Student: The target is a DUF3887 domain-containing protein from Pedobacter: MKRIIVVGLLSFISLTSFGQDKKVDELLNRWRDCFNKQDYKSAYELYTLGYKQKVSEGVVTKQMKEVYNMMGKLKSIKFVSYKDYVYKYTFYSKANHIEGDVSIVVSKDYQLGYLSFDSIGGTDDPPPIAN

The starting minibinder is: MMEPRELRYRFDIDDVTYDVLVTVFPEGGRVSVEIERTSPNGKMKVDVEYSPRKALRILRILLESMGVPEEEVEEVLREVREEIEEVEEYLRSQ

Here is the predicted structure of the unmutated complex.
Amino acid sequence: MKRIIVVGLLSFISLTSFGQDKKVDELLNRWRDCFNKQDYKSAYELYTLGYKQKVSEGVVTKQMKEVYNMMGKLKSIKFVSYKDYVYKYTFYSKANHIEGDVSIVVSKDYQLGYLSFDSIGGTDDPPPIAN
Amino acid sequence: MMEPRELRYRFDIDDVTYDVLVTVFPEGGRVSVEIERTSPNGKMKVDVEYSPRKALRILRILLESMGVPEEEVEEVLREVREEIEEVEEYLRSQ
């Protein structure tokens, strides 16, 4: 008499994230911490080797200084979307009521392959809504 | 019947081009600064709108950060301040 033992394989279906990845949040928070301290050398070290071979520390530092002068310290980070391998976030700054839109690409090892401030906007009052 | 007062500037500093548009609105109390920063690595747009005093302060910070020589910074700010004063004088005469 043969016993047939059916072993069910429990497969953990990876949640396909169309949204937030906690390790990406942690990476961006480390970048923000460096940025807020104006420690651009440490911020630059969060990038992939491939990025650093194309963009010098001096170039990244100049851009970060320009953004820091405008926004000051970055406060809340808000995840917006993940699409076509690009994470989008919004940073808010209390100084001058400024929001910045940021796009990032992240390597498998959770390093920055790309980080860009796409737009920066601010106003004392929002304009009235047009018809 | 006053039109918006527009001042346009372009700065090429290293391999970056900055296209600056300052607009002083005829109703007063509002000044916008638009900057398109173009580099080999991409574009960034800045679009802010503030009261005149804050707009002048922010504009100075932006121009200095871009590496614009101090003499040119002061000339831009003087020109913008003159347009602000013209709008304010117009409004007082209404």

Tutor: The structures and binding effects here, however plausible, are computed rather than measured.

Student: Is Met44Trp predicted to give a stronger binder, a weaker one, or no change?

Tutor: A weaker one. Met44, on the binder's fourth strand, rests against target Phe117 and Ile120. With tryptophan, the complex becomes uncertain. A rigid double ring probably fits poorly where a flexible chain sat.

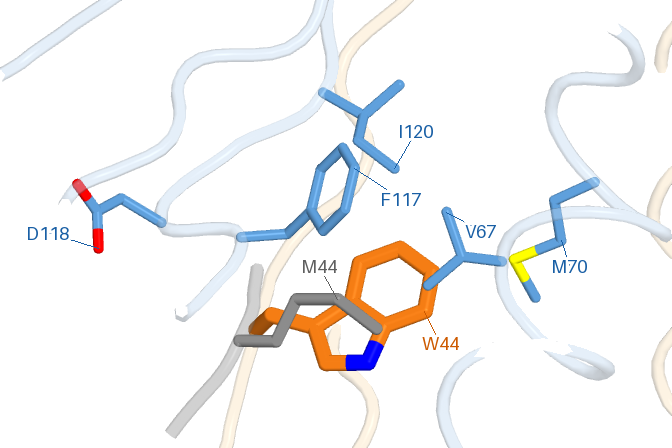
Met44Trp near target Phe117 and Ile120, with the old side chain gray, the new one orange and target residues blue. The close-ups each come from a single predicted structure, whose polar contacts are dashed; only those that persist from model to model count as bonds in the text.

Student: Tell me plainly whether Glu49Ala/Ser65Lys should help or harm binding.

Tutor: It's predicted to harm. Glu49, on that same strand, hydrogen-bonds through its backbone to target Gly122 and Thr123, while helical Ser65 touches target Asn69. No dependable arrangement emerges, and either replacement could be responsible.

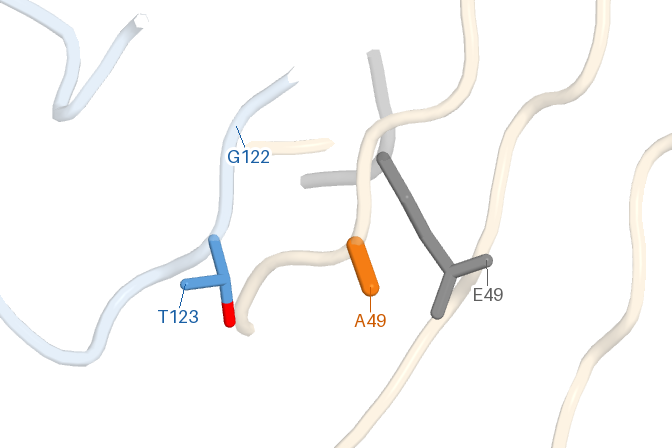
Glu49Ala beside target Gly122 and Thr123.

Student: What happens to predicted affinity with Met44Phe/Glu49Phe?

Tutor: It falls, and the binder's placement is doubtful. Rings might crowd target Phe117 and Ile120 at position 44, or disturb the pairing with target Gly122 at 49.

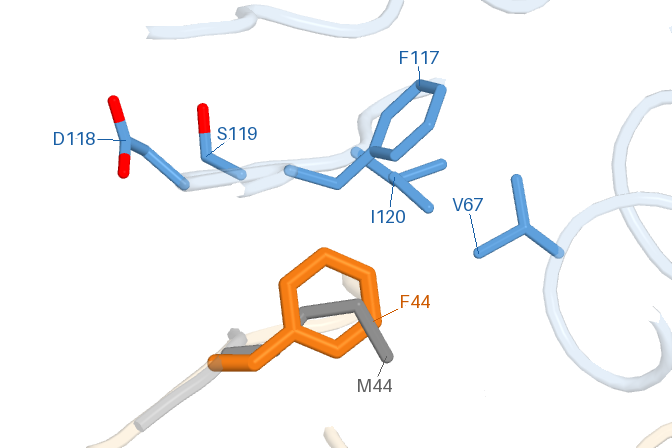
Met44Phe overlaid on the baseline's pose, near target Phe117 and Ile120.

Student: Is modelled binding enhanced by Arg37Phe/Lys45Arg?

Tutor: No, diminished, with no reliable structure. Arg37, on the third strand, forms a salt bridge with target Glu66, which phenylalanine cannot do. Lys45 bonds to target Asp118 and Ile120 through its backbone, so arginine looks the milder replacement, though this pair can't establish that.

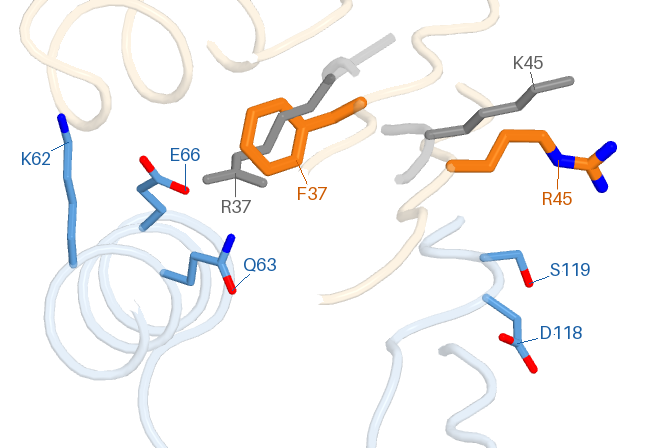
Arg37Phe/Lys45Arg with target Glu66 and Asp118.

Student: With Met44Gln/Leu62Met, is the binder expected to become less sticky?

Tutor: Yes, less sticky, and its position is unresolved. Glutamine brings a polar amide to hydrophobic target Phe117 and Ile120, while methionine reshapes the helix's contact with target Met70. Either might cost some packing.

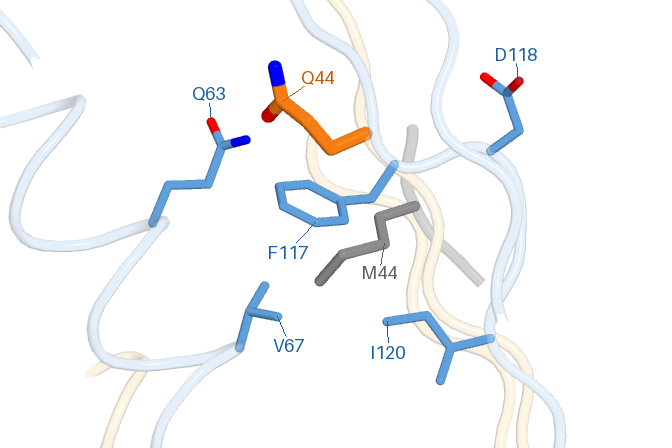
Met44Gln near target Phe117 and Ile120.

Student: Is predicted binding impaired by Ile58Val/Ser65Phe?

Tutor: Yes, impaired, without a trustworthy complex. Both sit on the binder's helix. Valine shortens a side chain touching target Asn96, and phenylalanine adds bulk beside target Asn69, so lost contact and crowding are both possible.

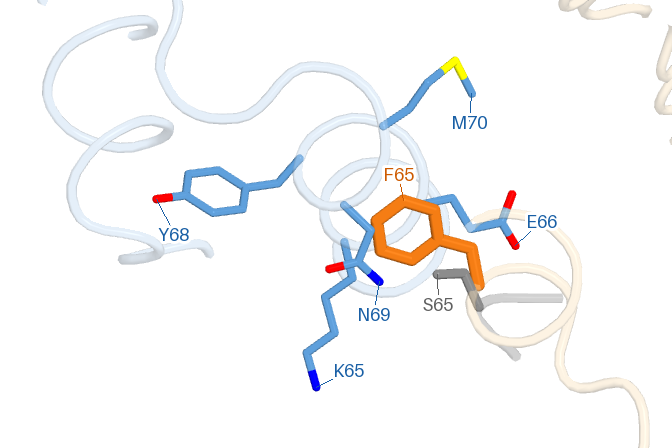
Ser65Phe overlaid on the baseline's pose, near target Asn69 and Met70.

Student: How would you classify Glu49Gln/Tyr50His: stronger, weaker or unchanged?

Tutor: Weaker, in the prediction, and the geometry is unclear. Tyr50 hydrogen-bonds to target Asn96's backbone and lies along target Gly122, Thr123 and Asp124. Histidine may be too short for that, but Glu49 loses its charge simultaneously.

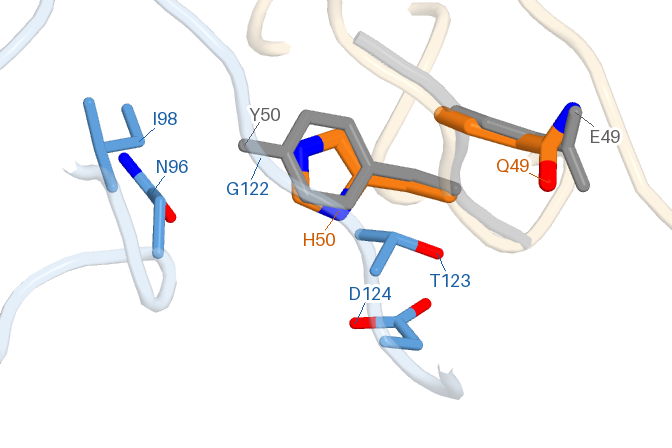
Glu49Gln/Tyr50His overlaid on the baseline's pose, with target Asn96, Gly122, Thr123 and Asp124.

Student: Does Glu49Lys help or harm?

Tutor: Neither, really, as computed. Lysine keeps the backbone bonds to target Gly122 and Thr123 and adds one to Asp124. Binder Arg30 gains salt bridges with target Asp124 and Asp125, while binder Lys54 loses its bridge to Asp124. These shifts may cancel, and position 49 apparently needn't be negative. The starting design remains the baseline.

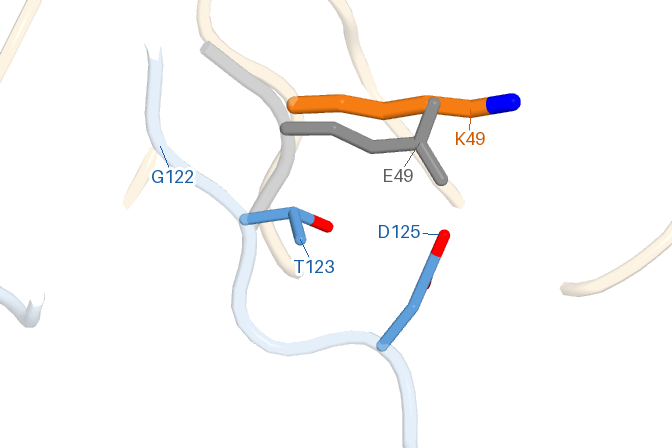
Glu49Lys near target Gly122, Thr123 and Asp125.

Student: How does affinity respond to Val46Thr/Ile61Val?

Tutor: Predicted affinity drops, and no convincing complex forms. Strand residue Val46 only grazes target Met70 and Ile120, as helical Ile61 does target Asn69. Such light contacts explain little, though both replacements reduce hydrophobic surface.

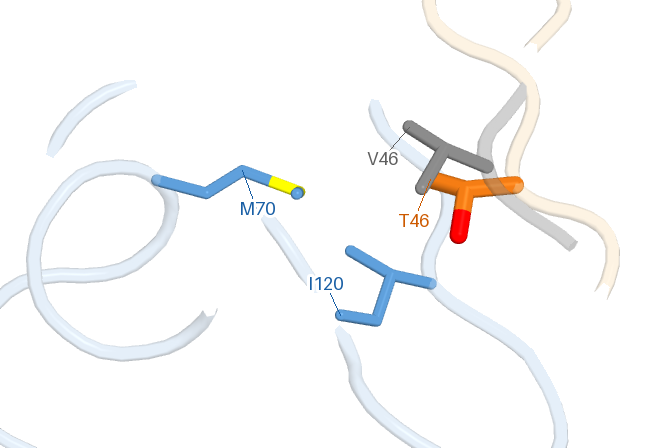
Val46Thr overlaid on the baseline's pose, beside target Met70 and Ile120.

Student: Does Thr38Ile enhance binding?

Tutor: Yes, it's predicted to. Neither side chain at this third-strand position steadily touches the target. Elsewhere, binder Val16, Tyr18 and Arg37 gain packing against target Lys62, Glu66 and Gln63 respectively, while binder Ser65 leaves target Asn69. Isoleucine suits strands and may settle the sheet against the target's helix. This candidate becomes the baseline.

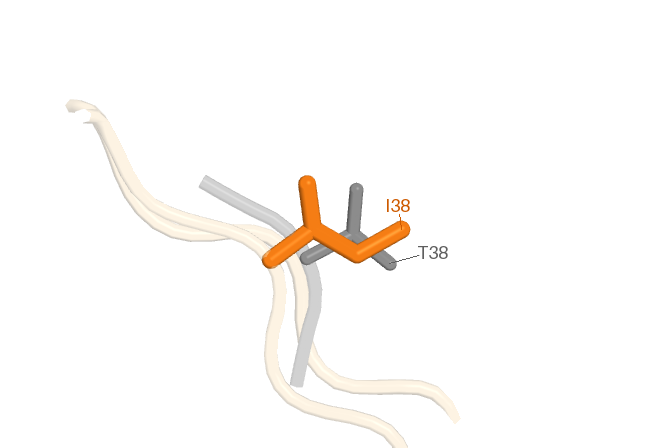
Thr38Ile, with no target residue close enough to draw.

Student: Does Asp47Asn/Val48Ala make the binder less sticky?

Tutor: Yes, far less in the model, which cannot place it confidently. Asp47 pairs its backbone with target Ile120 and Gly122, and Val48 contacts target Gly121. Alanine offers less packing and favors strands less, though asparagine could also contribute.

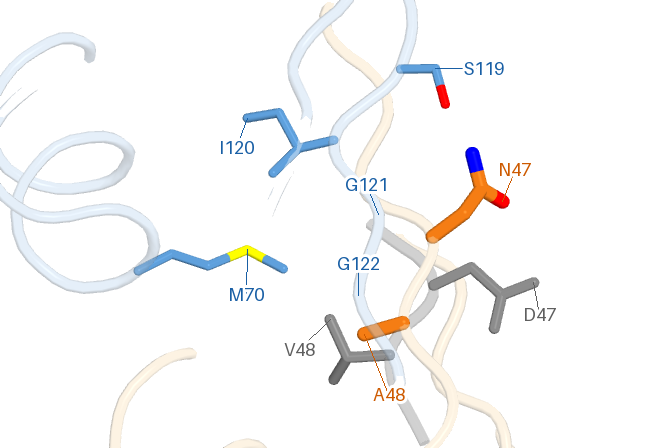
Asp47Asn/Val48Ala along target Ile120, Gly121 and Gly122.

Student: Is binding impaired by Gly29Leu?

Tutor: Yes, predicted binding suffers. This third-strand position has no steady target contact either way, yet binder Lys54 loses its salt bridge with target Asp124. Perhaps glycine permits a backbone shape that leucine resists, but the contacts don't reveal the link.

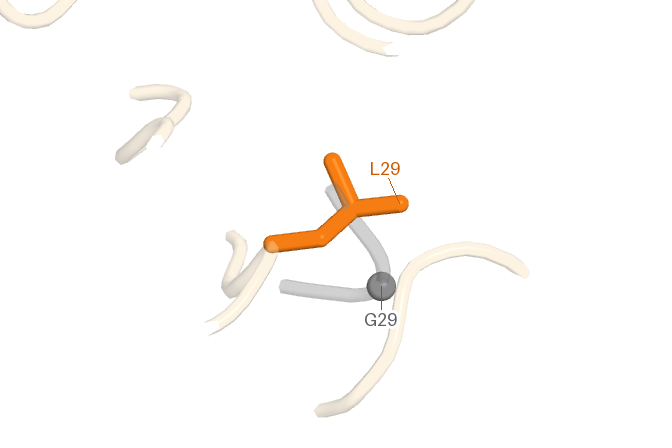
Gly29Leu, with no target residue near enough to show.

Student: Which bin does Arg37Gln belong in: stronger, weaker or no change?

Tutor: Much weaker, by prediction, with the complex in doubt. Arg37 lies against target Gln63 and forms the salt bridge with Glu66. Glutamine is shorter and neutral. As a lone replacement, it suggests that arginine's charge or reach matters greatly.

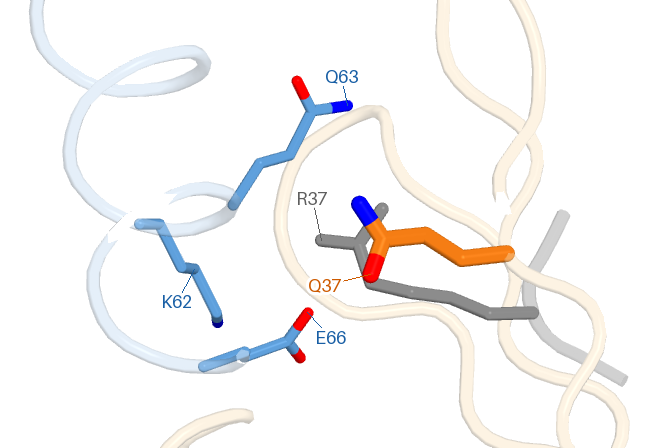
Arg37Gln with target Lys62, Gln63 and Glu66.

Student: Plainly, does Ile58Lys/Leu62Phe help or harm?

Tutor: It helps greatly in the prediction. Ile58 was only brushing target Asn96, whereas lysine hydrogen-bonds to target Asn69's backbone. Phe62 keeps leucine's contact with target Met70 and also covers Asn69. Binder Met44, Val46 and Val48 gain packing on target Met70, Ile120 and Ile98 respectively.

Binder Val16 and Arg37 give up their recently gained packing, and binder Asn41 loses a hydrogen bond to target Tyr51. Snugger hydrophobic packing plausibly outweighs that, though neither replacement can take sole credit. Both enter the baseline.

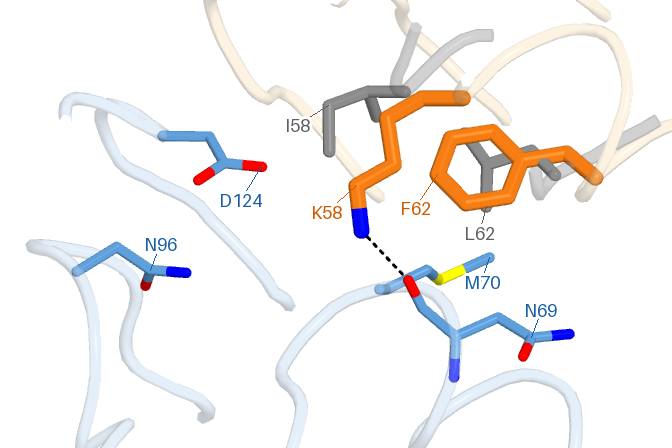
Ile58Lys/Leu62Phe with target Asn69, Met70 and Asn96.

Student: What does Glu49Gly/Lys58Ser do to affinity?

Tutor: Computed affinity falls sharply, leaving no credible arrangement. Glu49 now pairs with target Gly122 and Asp124 and rests on Thr123. Glycine removes that side chain and may loosen the strand, while serine probably cannot reach target Asn69 as lysine does.

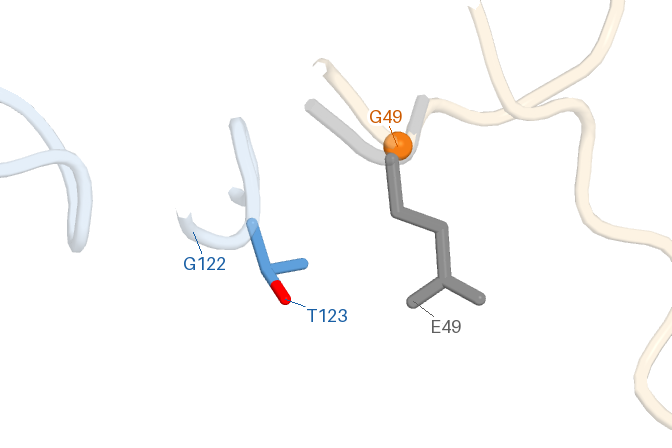
Glu49Gly overlaid on the baseline's pose, beside target Gly122 and Thr123.

Student: Is binding enhanced by Asn41Tyr/Lys45Ala?

Tutor: Yes, enhanced in the model. Loop residue Asn41 only skims target Val55, Val59, Gln63 and Tyr114, whereas tyrosine settles onto both valines, a suitable surface for a ring. Ala45 retains the backbone bonds to target Asp118 and Ile120. The new packing is a plausible cause, but neither replacement appears alone. Both are carried forward.

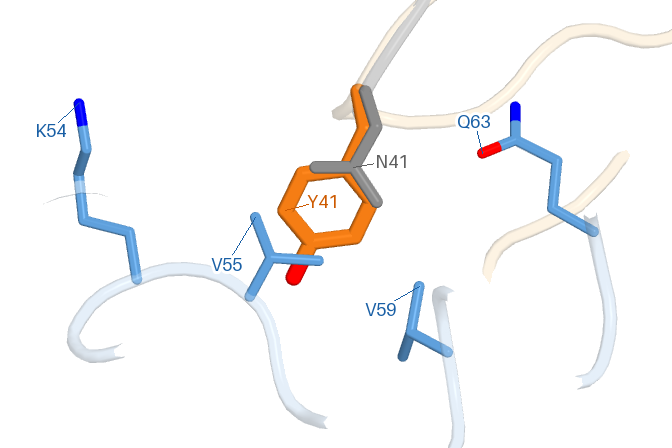
Asn41Tyr near target Val55, Val59 and Gln63.

Student: Is the binder less sticky with Met44Leu/Glu49Asp?

Tutor: Yes, it's expected to be far less sticky, with an uncertain fit. Branched leucine may not nestle among target Met70, Phe117 and Ile120 as methionine does. Aspartate is shorter than glutamate and favors strands less, possibly upsetting the pairing with target Gly122 and Asp124.

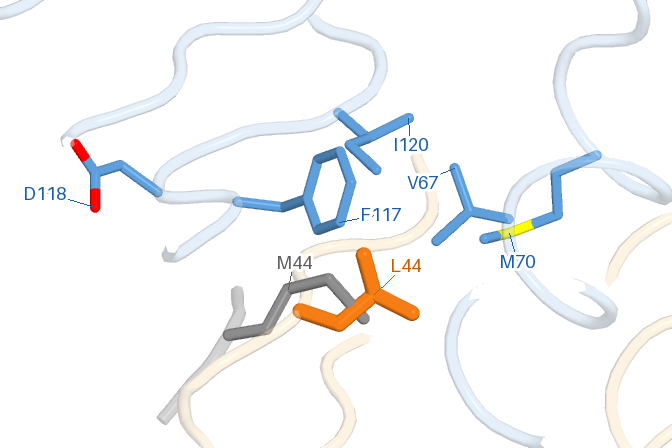
Met44Leu among target Met70, Phe117 and Ile120.

Student: Does Asp47Pro impair binding?

Tutor: Yes, severely, according to the prediction, and no reliable complex remains. Asp47's backbone bonds to target Ile120 and Gly122. Proline lacks the amide hydrogen and bends strands, so it likely breaks that pairing.

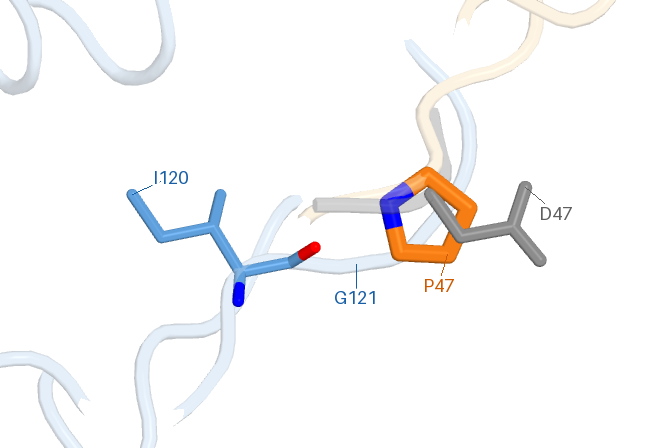
Asp47Pro overlaid on the baseline's pose, beside target Ile120 and Gly121.

Student: Which design comes out best overall?

Tutor: The one carrying Thr38Ile/Asn41Tyr/Lys45Ala/Ile58Lys/Leu62Phe, with a confidently modelled interface and far better predicted binding than the start: MMEPRELRYRFDIDDVTYDVLVTVFPEGGRVSVEIERISPYGKMAVDVEYSPRKALRKLRIFLESMGVPEEEVEEVLREVREEIEEVEEYLRSQ

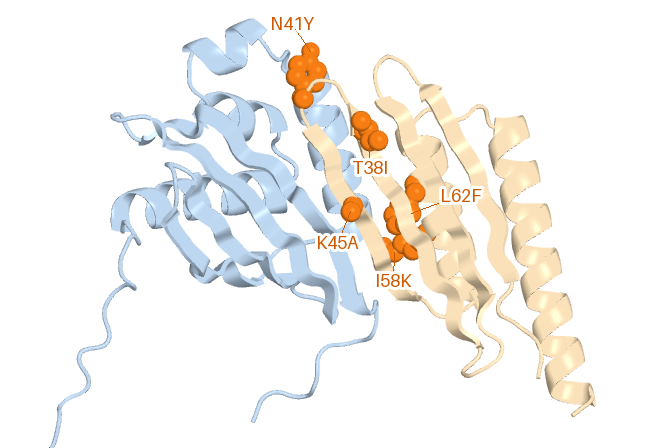
The final complex, with the target pale blue, the binder pale orange and side chains differing from the start as orange spheres.

Student: So what does this target want from a binder?

Tutor: The predictions favor a strand whose backbone at binder positions 45, 47 and 49 pairs along target Asp118 through Asp124. Alanine can serve at 45, and glutamate or lysine at 49. Between these, hydrophobic Met44, Val46 and Val48 cover target Met70, Ile98, Phe117 and Ile120.

Around that strand, they favor binder Arg37 and Tyr18 at target Glu66, and binder Tyr50 and Lys54 at target Asp124. Isoleucine at 38 seems to help indirectly. Lys58 and Phe62 engage target Asn69 and Met70, and Tyr41 covers target Val55 and Val59, though each comes from a paired replacement.

The predictions argue against proline in the pairing strand, glutamine at 37, leucine at 29 and tryptophan at 44. Every other candidate replacing Met44 also fares worse, always alongside a second change, so methionine is the safest choice there.